# Designing a minibinder against a Rhizobiaceae translation initiation inhibitor

The target is a translation initiation inhibitor from Rhizobiaceae.

Target sequence: MIKHLNPASMPTPVAPVYAQISIAPAGAFAFIAGQVAIDADGWLLGKDDHRLQAEQCFRNLKDALDALGVGTKHIVRMGLHVVRHRDELVATIFEAGHAVFGQSWPVCASIFLGVERLGHADWLVEIDAIVSLPTDFDAPRISG

Starting binder: MTEEEKREEKREIIQNTARISAGFIKYYKEKLENGEADDVEETKRHIAYFEERYAEAMEQLKQFQ

Predicted complex (target, then binder):
Amino acid sequence: MIKHLNPASMPTPVAPVYAQISIAPAGAFAFIAGQVAIDADGWLLGKDDHRLQAEQCFRNLKDALDALGVGTKHIVRMGLHVVRHRDELVATIFEAGHAVFGQSWPVCASIFLGVERLGHADWLVEIDAIVSLPTDFDAPRISG
Amino acid sequence: MTEEEKREEKREIIQNTARISAGFIKYYKEKLENGEADDVEETKRHIAYFEERYAEAMEQLKQFQ
């Protein structure tokens, strides 16, 4: 079982959407690549719009979790990367995640970074995650 | 997991939503009060969003008394 801690000896998290420490049991991990606002057809959604791009990133993350047969409670760590970051975007990103996951937002260890540029000039948000797989995990089958 | 354990987990998730919402409300209200918001109208929209999420969570918590 994953545990999330905010020890009294550490500062209270600056934003209430993360934990200071996340602890996963020994076992298998899935590393989910950075998700950008590209839909299933390969088109960018939400050009120049942080909120719409963040929402698509979370939808892609949800698709990855669904492919693994797990939920957000299995996320041990999340990385959030934002081009042209400003204070109001912290809430914007959380609201986008809430639109996709509802109250199941993963309060886990995370990094939230303002960055100069992502892999393409129009990408404003990129979100990756590390997942602790349950002990009874059965990897998706691959047909030959 | 027992039914009581599942119920307590659900209660904790809702409480955490309330705590998150209260934290955002406090943070952004302080930014407005101190004149530190980069975009006042966007900040007000965020406050309103989280006030609604807080009220919803508090209503849900009534079932757990």

All structures and binding outcomes here are computational predictions, and none has been measured.

## Around the target's His98, Pro16 and Gln103

The first trial changed tyrosine 49 to aspartate in the binder's second helix. Tyr49 lay against the target's Glu95 and hydrogen-bonded to its His98. With this mutation, binding was likely to be far poorer than for the starting design. The variant could not be placed on the target with confidence. Aspartate probably could not match the tyrosine's reach, and it would bring a negative charge close to Glu95.

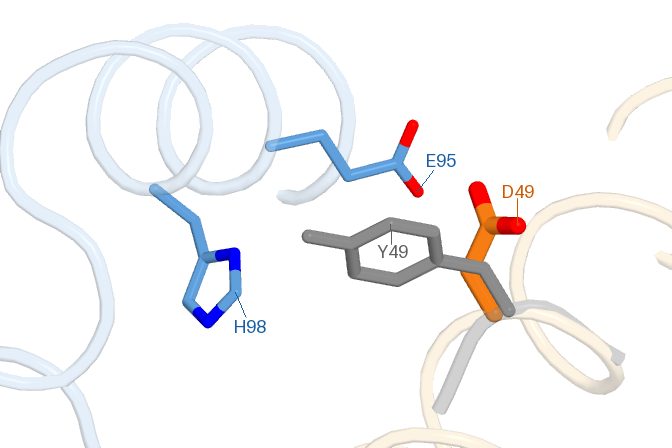
Tyrosine 49 to aspartate, overlaid on the earlier design's pose, with the old side chain in gray, the new one in orange and the target's Glu95 and His98 in blue. The close-ups each come from a single predicted structure, whose polar contacts are dashed; the text counts only contacts that most of the models share.

Next came tyrosine 49 to leucine, replacing the same contacts with an uncharged side chain. It hurt predicted binding. Leu49 still rested on Glu95, but the bond to His98 was gone, and the binder's His46 lost its own hydrogen bond to Glu95. Hydrophobic bulk seemed to do only part of the tyrosine's job.

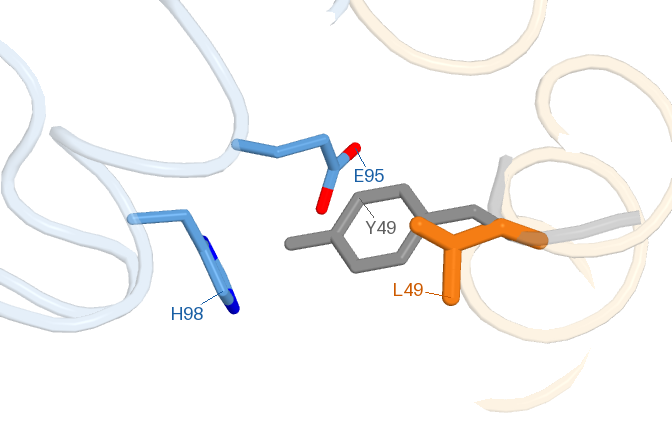
Tyrosine 49 to leucine, with the target's Glu95 and His98.

In the binder's first helix, Arg19 only grazed the target's Pro16 and Val107. Arginine 19 to methionine left modelled binding about as it was. Met19 just brushed Pro16, which suggests that little depended on the arginine's charge. The mutation was not kept.

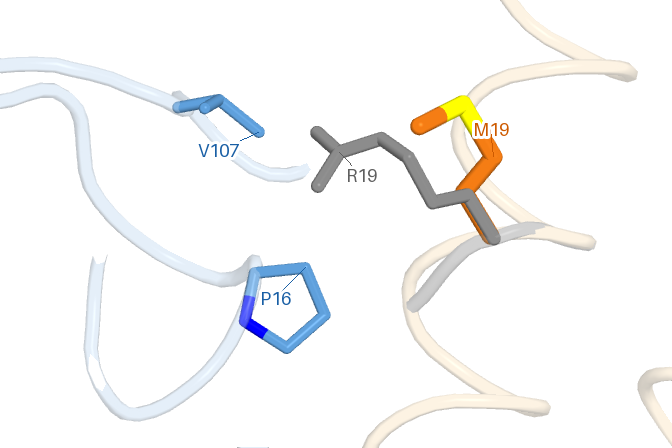
Arginine 19 to methionine, with the target's Pro16 and Val107.

Isoleucine 14 to tyrosine altered another first-helix residue, one in faint contact with the target's Gln103. The variant's predicted affinity decreased. Tyr14 touched Gln103 no more firmly, and the binder's Gln60 lost its hydrogen bond to that residue. The larger ring may have disturbed the arrangement around Gln103 while adding nothing of its own.

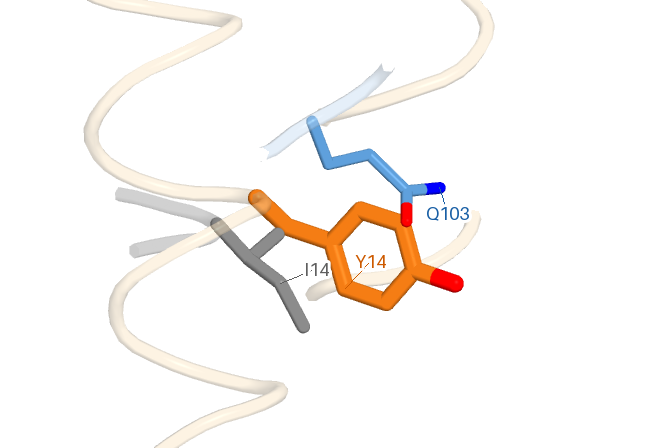
Isoleucine 14 to tyrosine, with the target's Gln103.

## The target surface from Arg86 to Glu95

The following trial took histidine 46 to aspartate in the binder's second helix. His46 nestled against the target's Glu88, Ala91 and Thr92, and hydrogen-bonded to Thr92, Glu95 and the Glu88 backbone. With aspartate there, computed binding weakened sharply, and no reliable complex emerged. A carboxylate between the target's glutamates would probably be repelled, and it could not donate hydrogen bonds as histidine can.

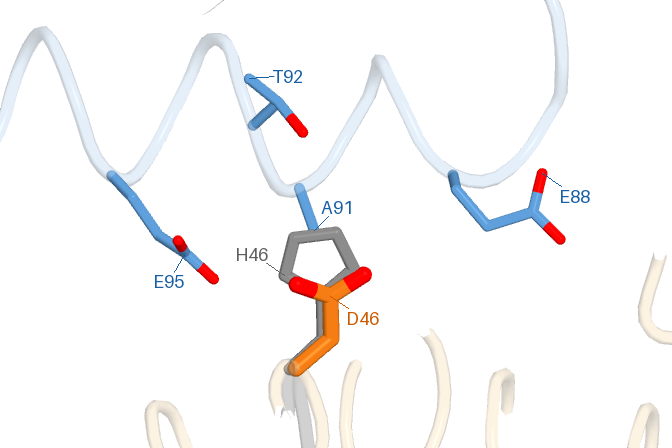
Histidine 46 to aspartate, overlaid on the earlier design's pose, with the target's Glu88, Ala91, Thr92 and Glu95.

One turn earlier, the binder's Glu42 formed a salt bridge with the target's Arg86 while leaning on the like-charged Glu88. Relative to the best design so far, still the starting one, glutamate 42 to methionine weakened the predicted association. Met42 kept the contact with Glu88 and removed the charge conflict, but gave up the salt bridge. The attraction to Arg86 was apparently worth more than the repulsion cost.

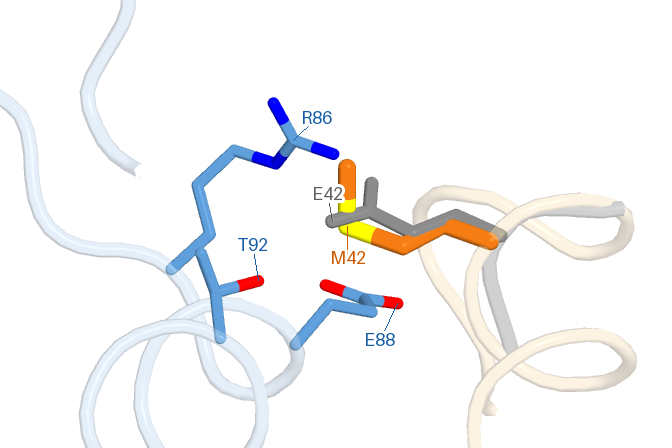
Glutamate 42 to methionine, with the target's Arg86, Glu88 and Thr92.

Phenylalanine 50 to aspartate replaced a second-helix ring that sat on the target's Ala91 and Phe94. Binding was expected to be much poorer, and the model found no convincing way to dock the variant. Pressing a charge against these nonpolar side chains would likely mean stripping away its water with nothing in return.

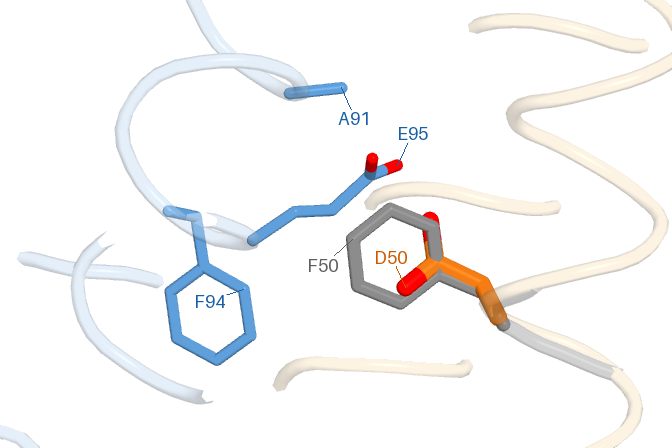
Phenylalanine 50 to aspartate, overlaid on the earlier design's pose, with the target's Ala91, Phe94 and Glu95.

Then there was phenylalanine 24 to asparagine. From the binder's first helix, Phe24 reached the target's Val17, Val90, Ala91 and Phe94. The mutation hurt predicted binding badly, leaving the binder's placement uncertain. Although asparagine is neutral, it is small and polar, and probably could not cover this hydrophobic patch.

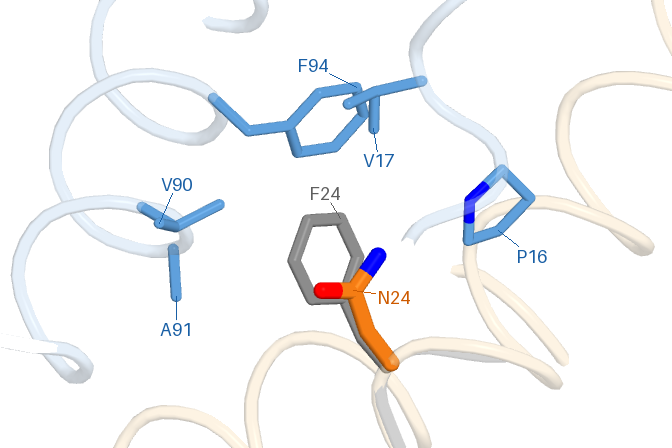
Phenylalanine 24 to asparagine, with the target's Pro16, Val17, Val90, Ala91 and Phe94.

## The binder's loop and the flanks of its helices

Farther along the binder's second helix, Arg53 made only glancing contact with the target's His98. Arginine 53 to serine left computed binding essentially unchanged. Ser53 had no lasting contact with the target, so the arginine had probably contributed little. The starting design stayed in place.

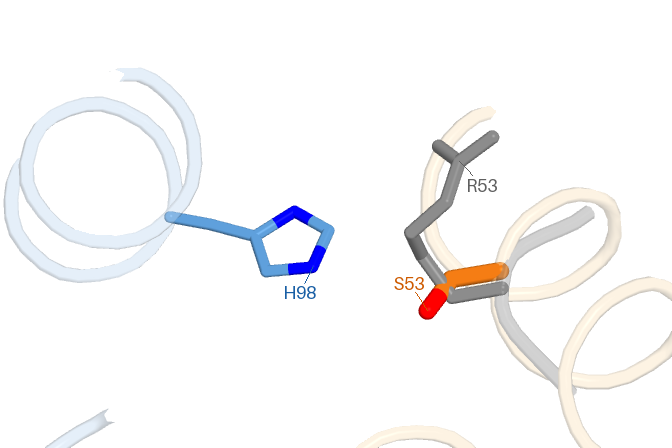
Arginine 53 to serine, with the target's His98.

Aspartate 38 to asparagine fell in the loop between the binder's helices. Asp38 hydrogen-bonded through its backbone to the target's Glu88, with the negative side chains close together. The variant's predicted affinity dropped steeply, and it had no dependable position on the target. The contacts do not explain this, since removing a like charge would ordinarily help. The carboxylate may have supported the loop's own shape.

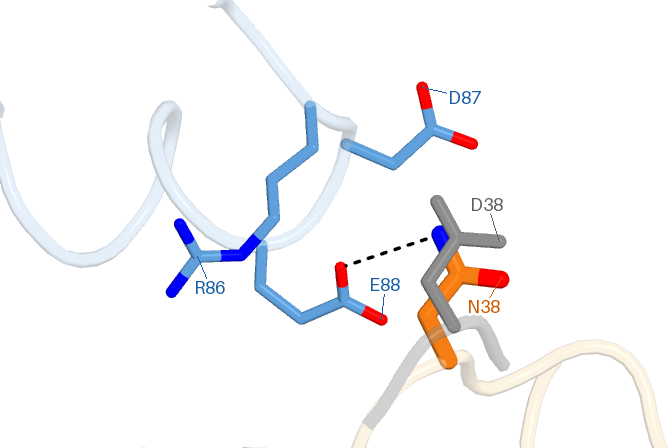
Aspartate 38 to asparagine, with the target's Arg86, Asp87 and Glu88.

Asn16, in the binder's first helix, had no consistent contact with the target. With asparagine 16 to methionine, modelled binding weakened greatly, and the complex could no longer be predicted with confidence. No lost contact accounts for this. The longer side chain might have crowded the interface or unsettled the binder itself.

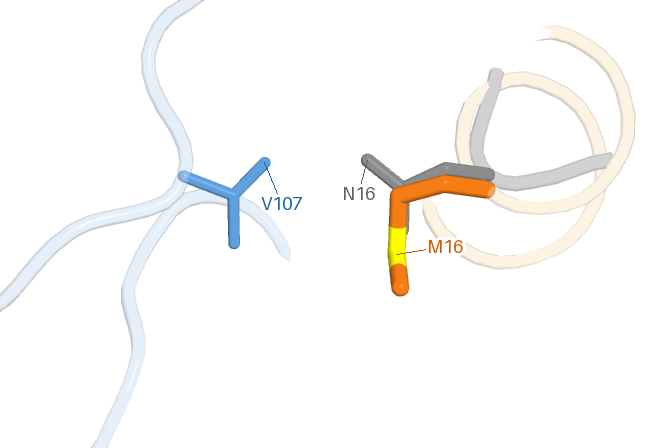
Asparagine 16 to methionine, overlaid on the earlier design's pose, with the target's Val107.

## The first helix along the target's loops

Isoleucine 13 to glutamate changed a binder residue that rested against the target's Gln103. Relative to the best design so far, it strengthened the predicted association. Glu13 still touched Gln103, and now also formed a salt bridge with the target's Lys73 and a hydrogen bond to its Ser104. The binder's Lys10 gained a hydrogen bond to Gln103 too. A carboxylate probably suited these polar, partly positive surroundings better than a hydrocarbon did. Glu13 was carried forward as part of the new best design so far.

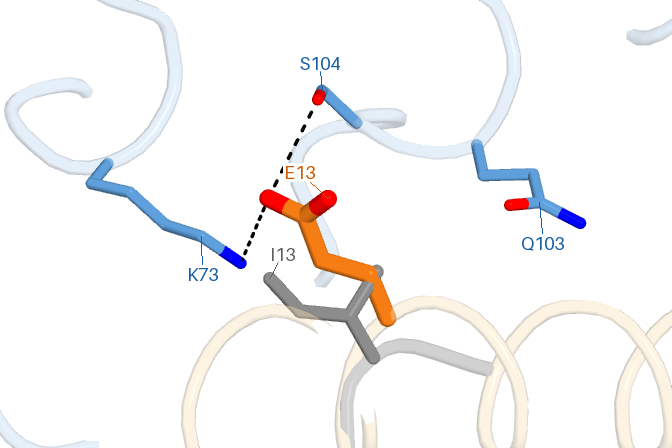
Isoleucine 13 to glutamate, with the target's Lys73, Gln103 and Ser104.

Glycine 23 to leucine added a side chain at a first-helix position that had no stable contact with the target. Binding was likely to be poorer than for the Glu13 design. Leu23 did reach the target's Pro16, so the contacts alone do not explain the decline. Perhaps the absence of a side chain had let the helix settle closer to the target's loop.

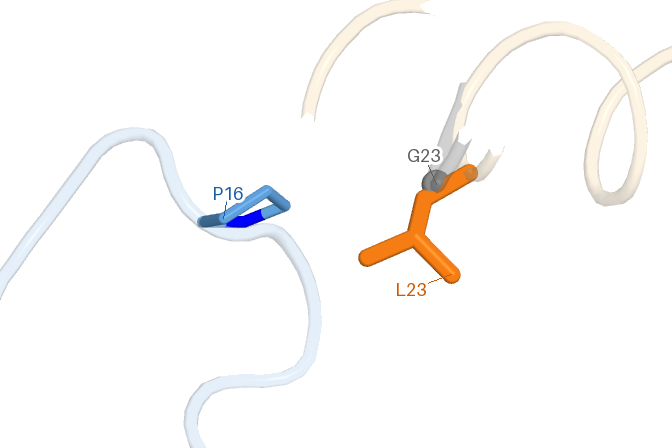
Glycine 23 to leucine, with the target's Pro16.

## Facing the target's Asp87 and Glu88

Back in the binder's loop, aspartate 38 to glutamate lengthened the residue whose backbone bonded to the target's Glu88. It made no real difference to predicted binding and was not kept. Glu38 preserved both the backbone bond and the nearness of like charges. Set beside the asparagine result, this suggests that the negative charge mattered more than side-chain length.

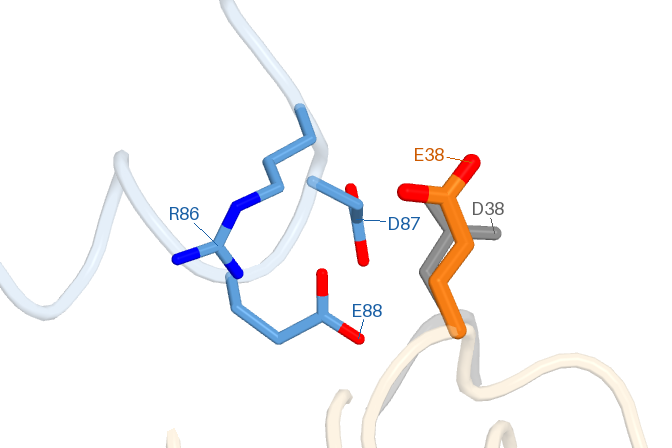
Aspartate 38 to glutamate, with the target's Arg86, Asp87 and Glu88.

Late in the binder's first helix, Lys31 lay against the target's Asp87 and formed a salt bridge with it. Lysine 31 to phenylalanine left modelled binding roughly where it was. Phe31 spread over Asp87 and Glu88. Either the extra contact made up for the salt bridge, or the bridge had been worth little. The lysine was retained.

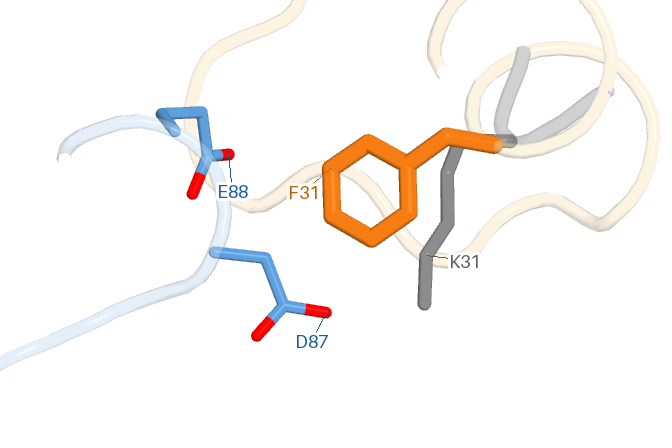
Lysine 31 to phenylalanine, with the target's Asp87 and Glu88.

Tyrosine 27 to asparagine shortened a neighboring binder residue that both touched and hydrogen-bonded to the target's Asp87. The variant's computed affinity was about maintained. Asn27 bonded instead to the backbone of the target's Val14, while the binder's Tyr28 lost contact with Glu88. The new hydrogen bond may have offset the losses, and the tyrosine stayed.

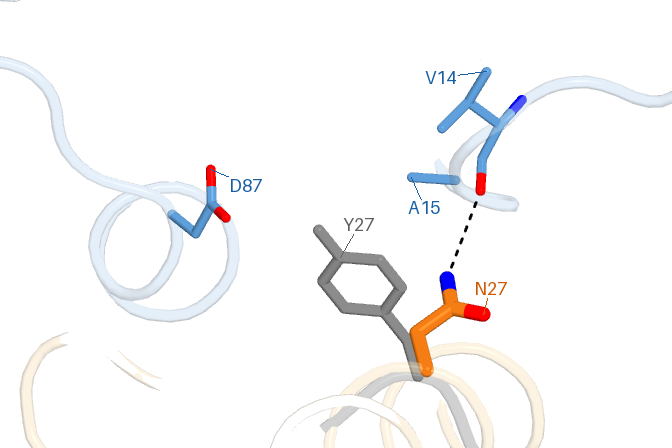
Tyrosine 27 to asparagine, with the target's Val14, Ala15 and Asp87.

## Beside the target's His98 and Gln103

Arginine 53 to methionine revisited the second-helix residue that skimmed the target's His98. With methionine there, predicted binding improved. Met53 settled against both Phe94 and His98. The binder's Phe24 gained contact with the target's Ala15 and lost Ala91, its Tyr27 reached Val14, and its Glu13 drew away from Ser104. A long, flexible, nonpolar side chain probably extended the hydrophobic contact in a way that neither charged arginine nor short serine could. Met53 joined Glu13 in the best design so far.

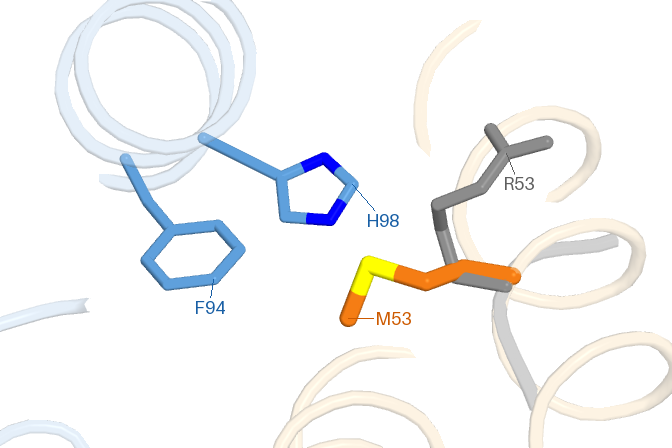
Arginine 53 to methionine, with the target's Phe94 and His98.

Isoleucine 14 to methionine returned to the binder residue that lightly touched the target's Gln103. Relative to the best design so far, it weakened the modelled association. Met14 pressed more fully on Gln103, but the binder's Thr17 and Gln60 lost their contacts with that residue, and Glu13 lost its salt bridge to the target's Lys73. Like tyrosine before it, methionine seemed to disrupt its neighbors' interactions, so Ile14 remained.

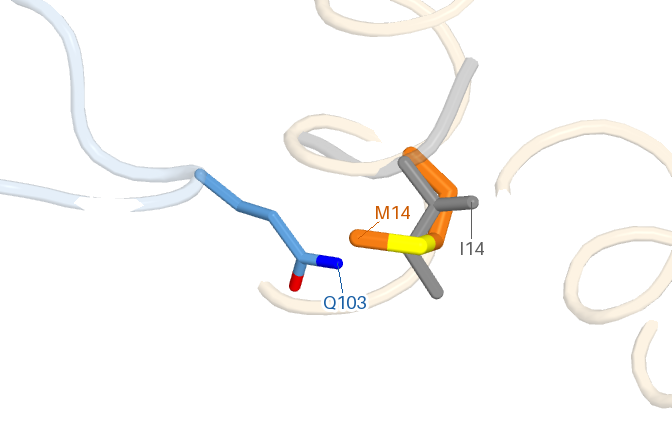
Isoleucine 14 to methionine, with the target's Gln103.

## The whole interface

The best design overall carried two mutations, isoleucine 13 to glutamate and arginine 53 to methionine. It was predicted to bind far better than the starting design, with a confidently modelled interface.

Final binder: MTEEEKREEKREEIQNTARISAGFIKYYKEKLENGEADDVEETKRHIAYFEEMYAEAMEQLKQFQ

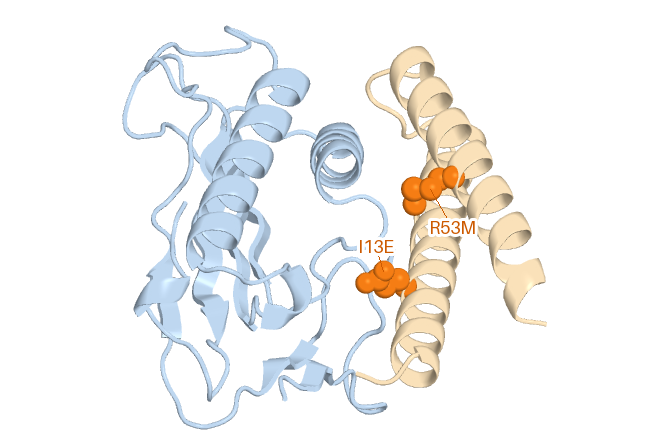
The final complex, with the target in pale blue, the binder in pale orange and the side chains that differ from the start as orange spheres.

The predictions favor a hydrophobic center on the target's Val17, Val90, Ala91 and Phe94. The binder covered it with phenylalanines at 24 and 50, and methionine at 53 extended that cover toward the target's His98. The binder's Ile20 and Tyr28 also lay on this surface, but were never varied.

Around that center, the predictions favor well-matched polar side chains on the binder: histidine at 46 for the target's Thr92 and Glu95, tyrosine at 49 for His98, and glutamates at 13 and 42 for Lys73 and Arg86. Loop position 38 did best with an acidic residue, despite the target's nearby Glu88. Binder positions 19, 27 and 31 each tolerated the replacement tried.

The changes to avoid, by these predictions, are aspartate at binder positions 46, 49 or 50, asparagine at 24 or 38, and longer or bulkier side chains in place of Ile14, Asn16 and Gly23. At 14 and 23, even a substitution that gained contact with the target lowered predicted binding.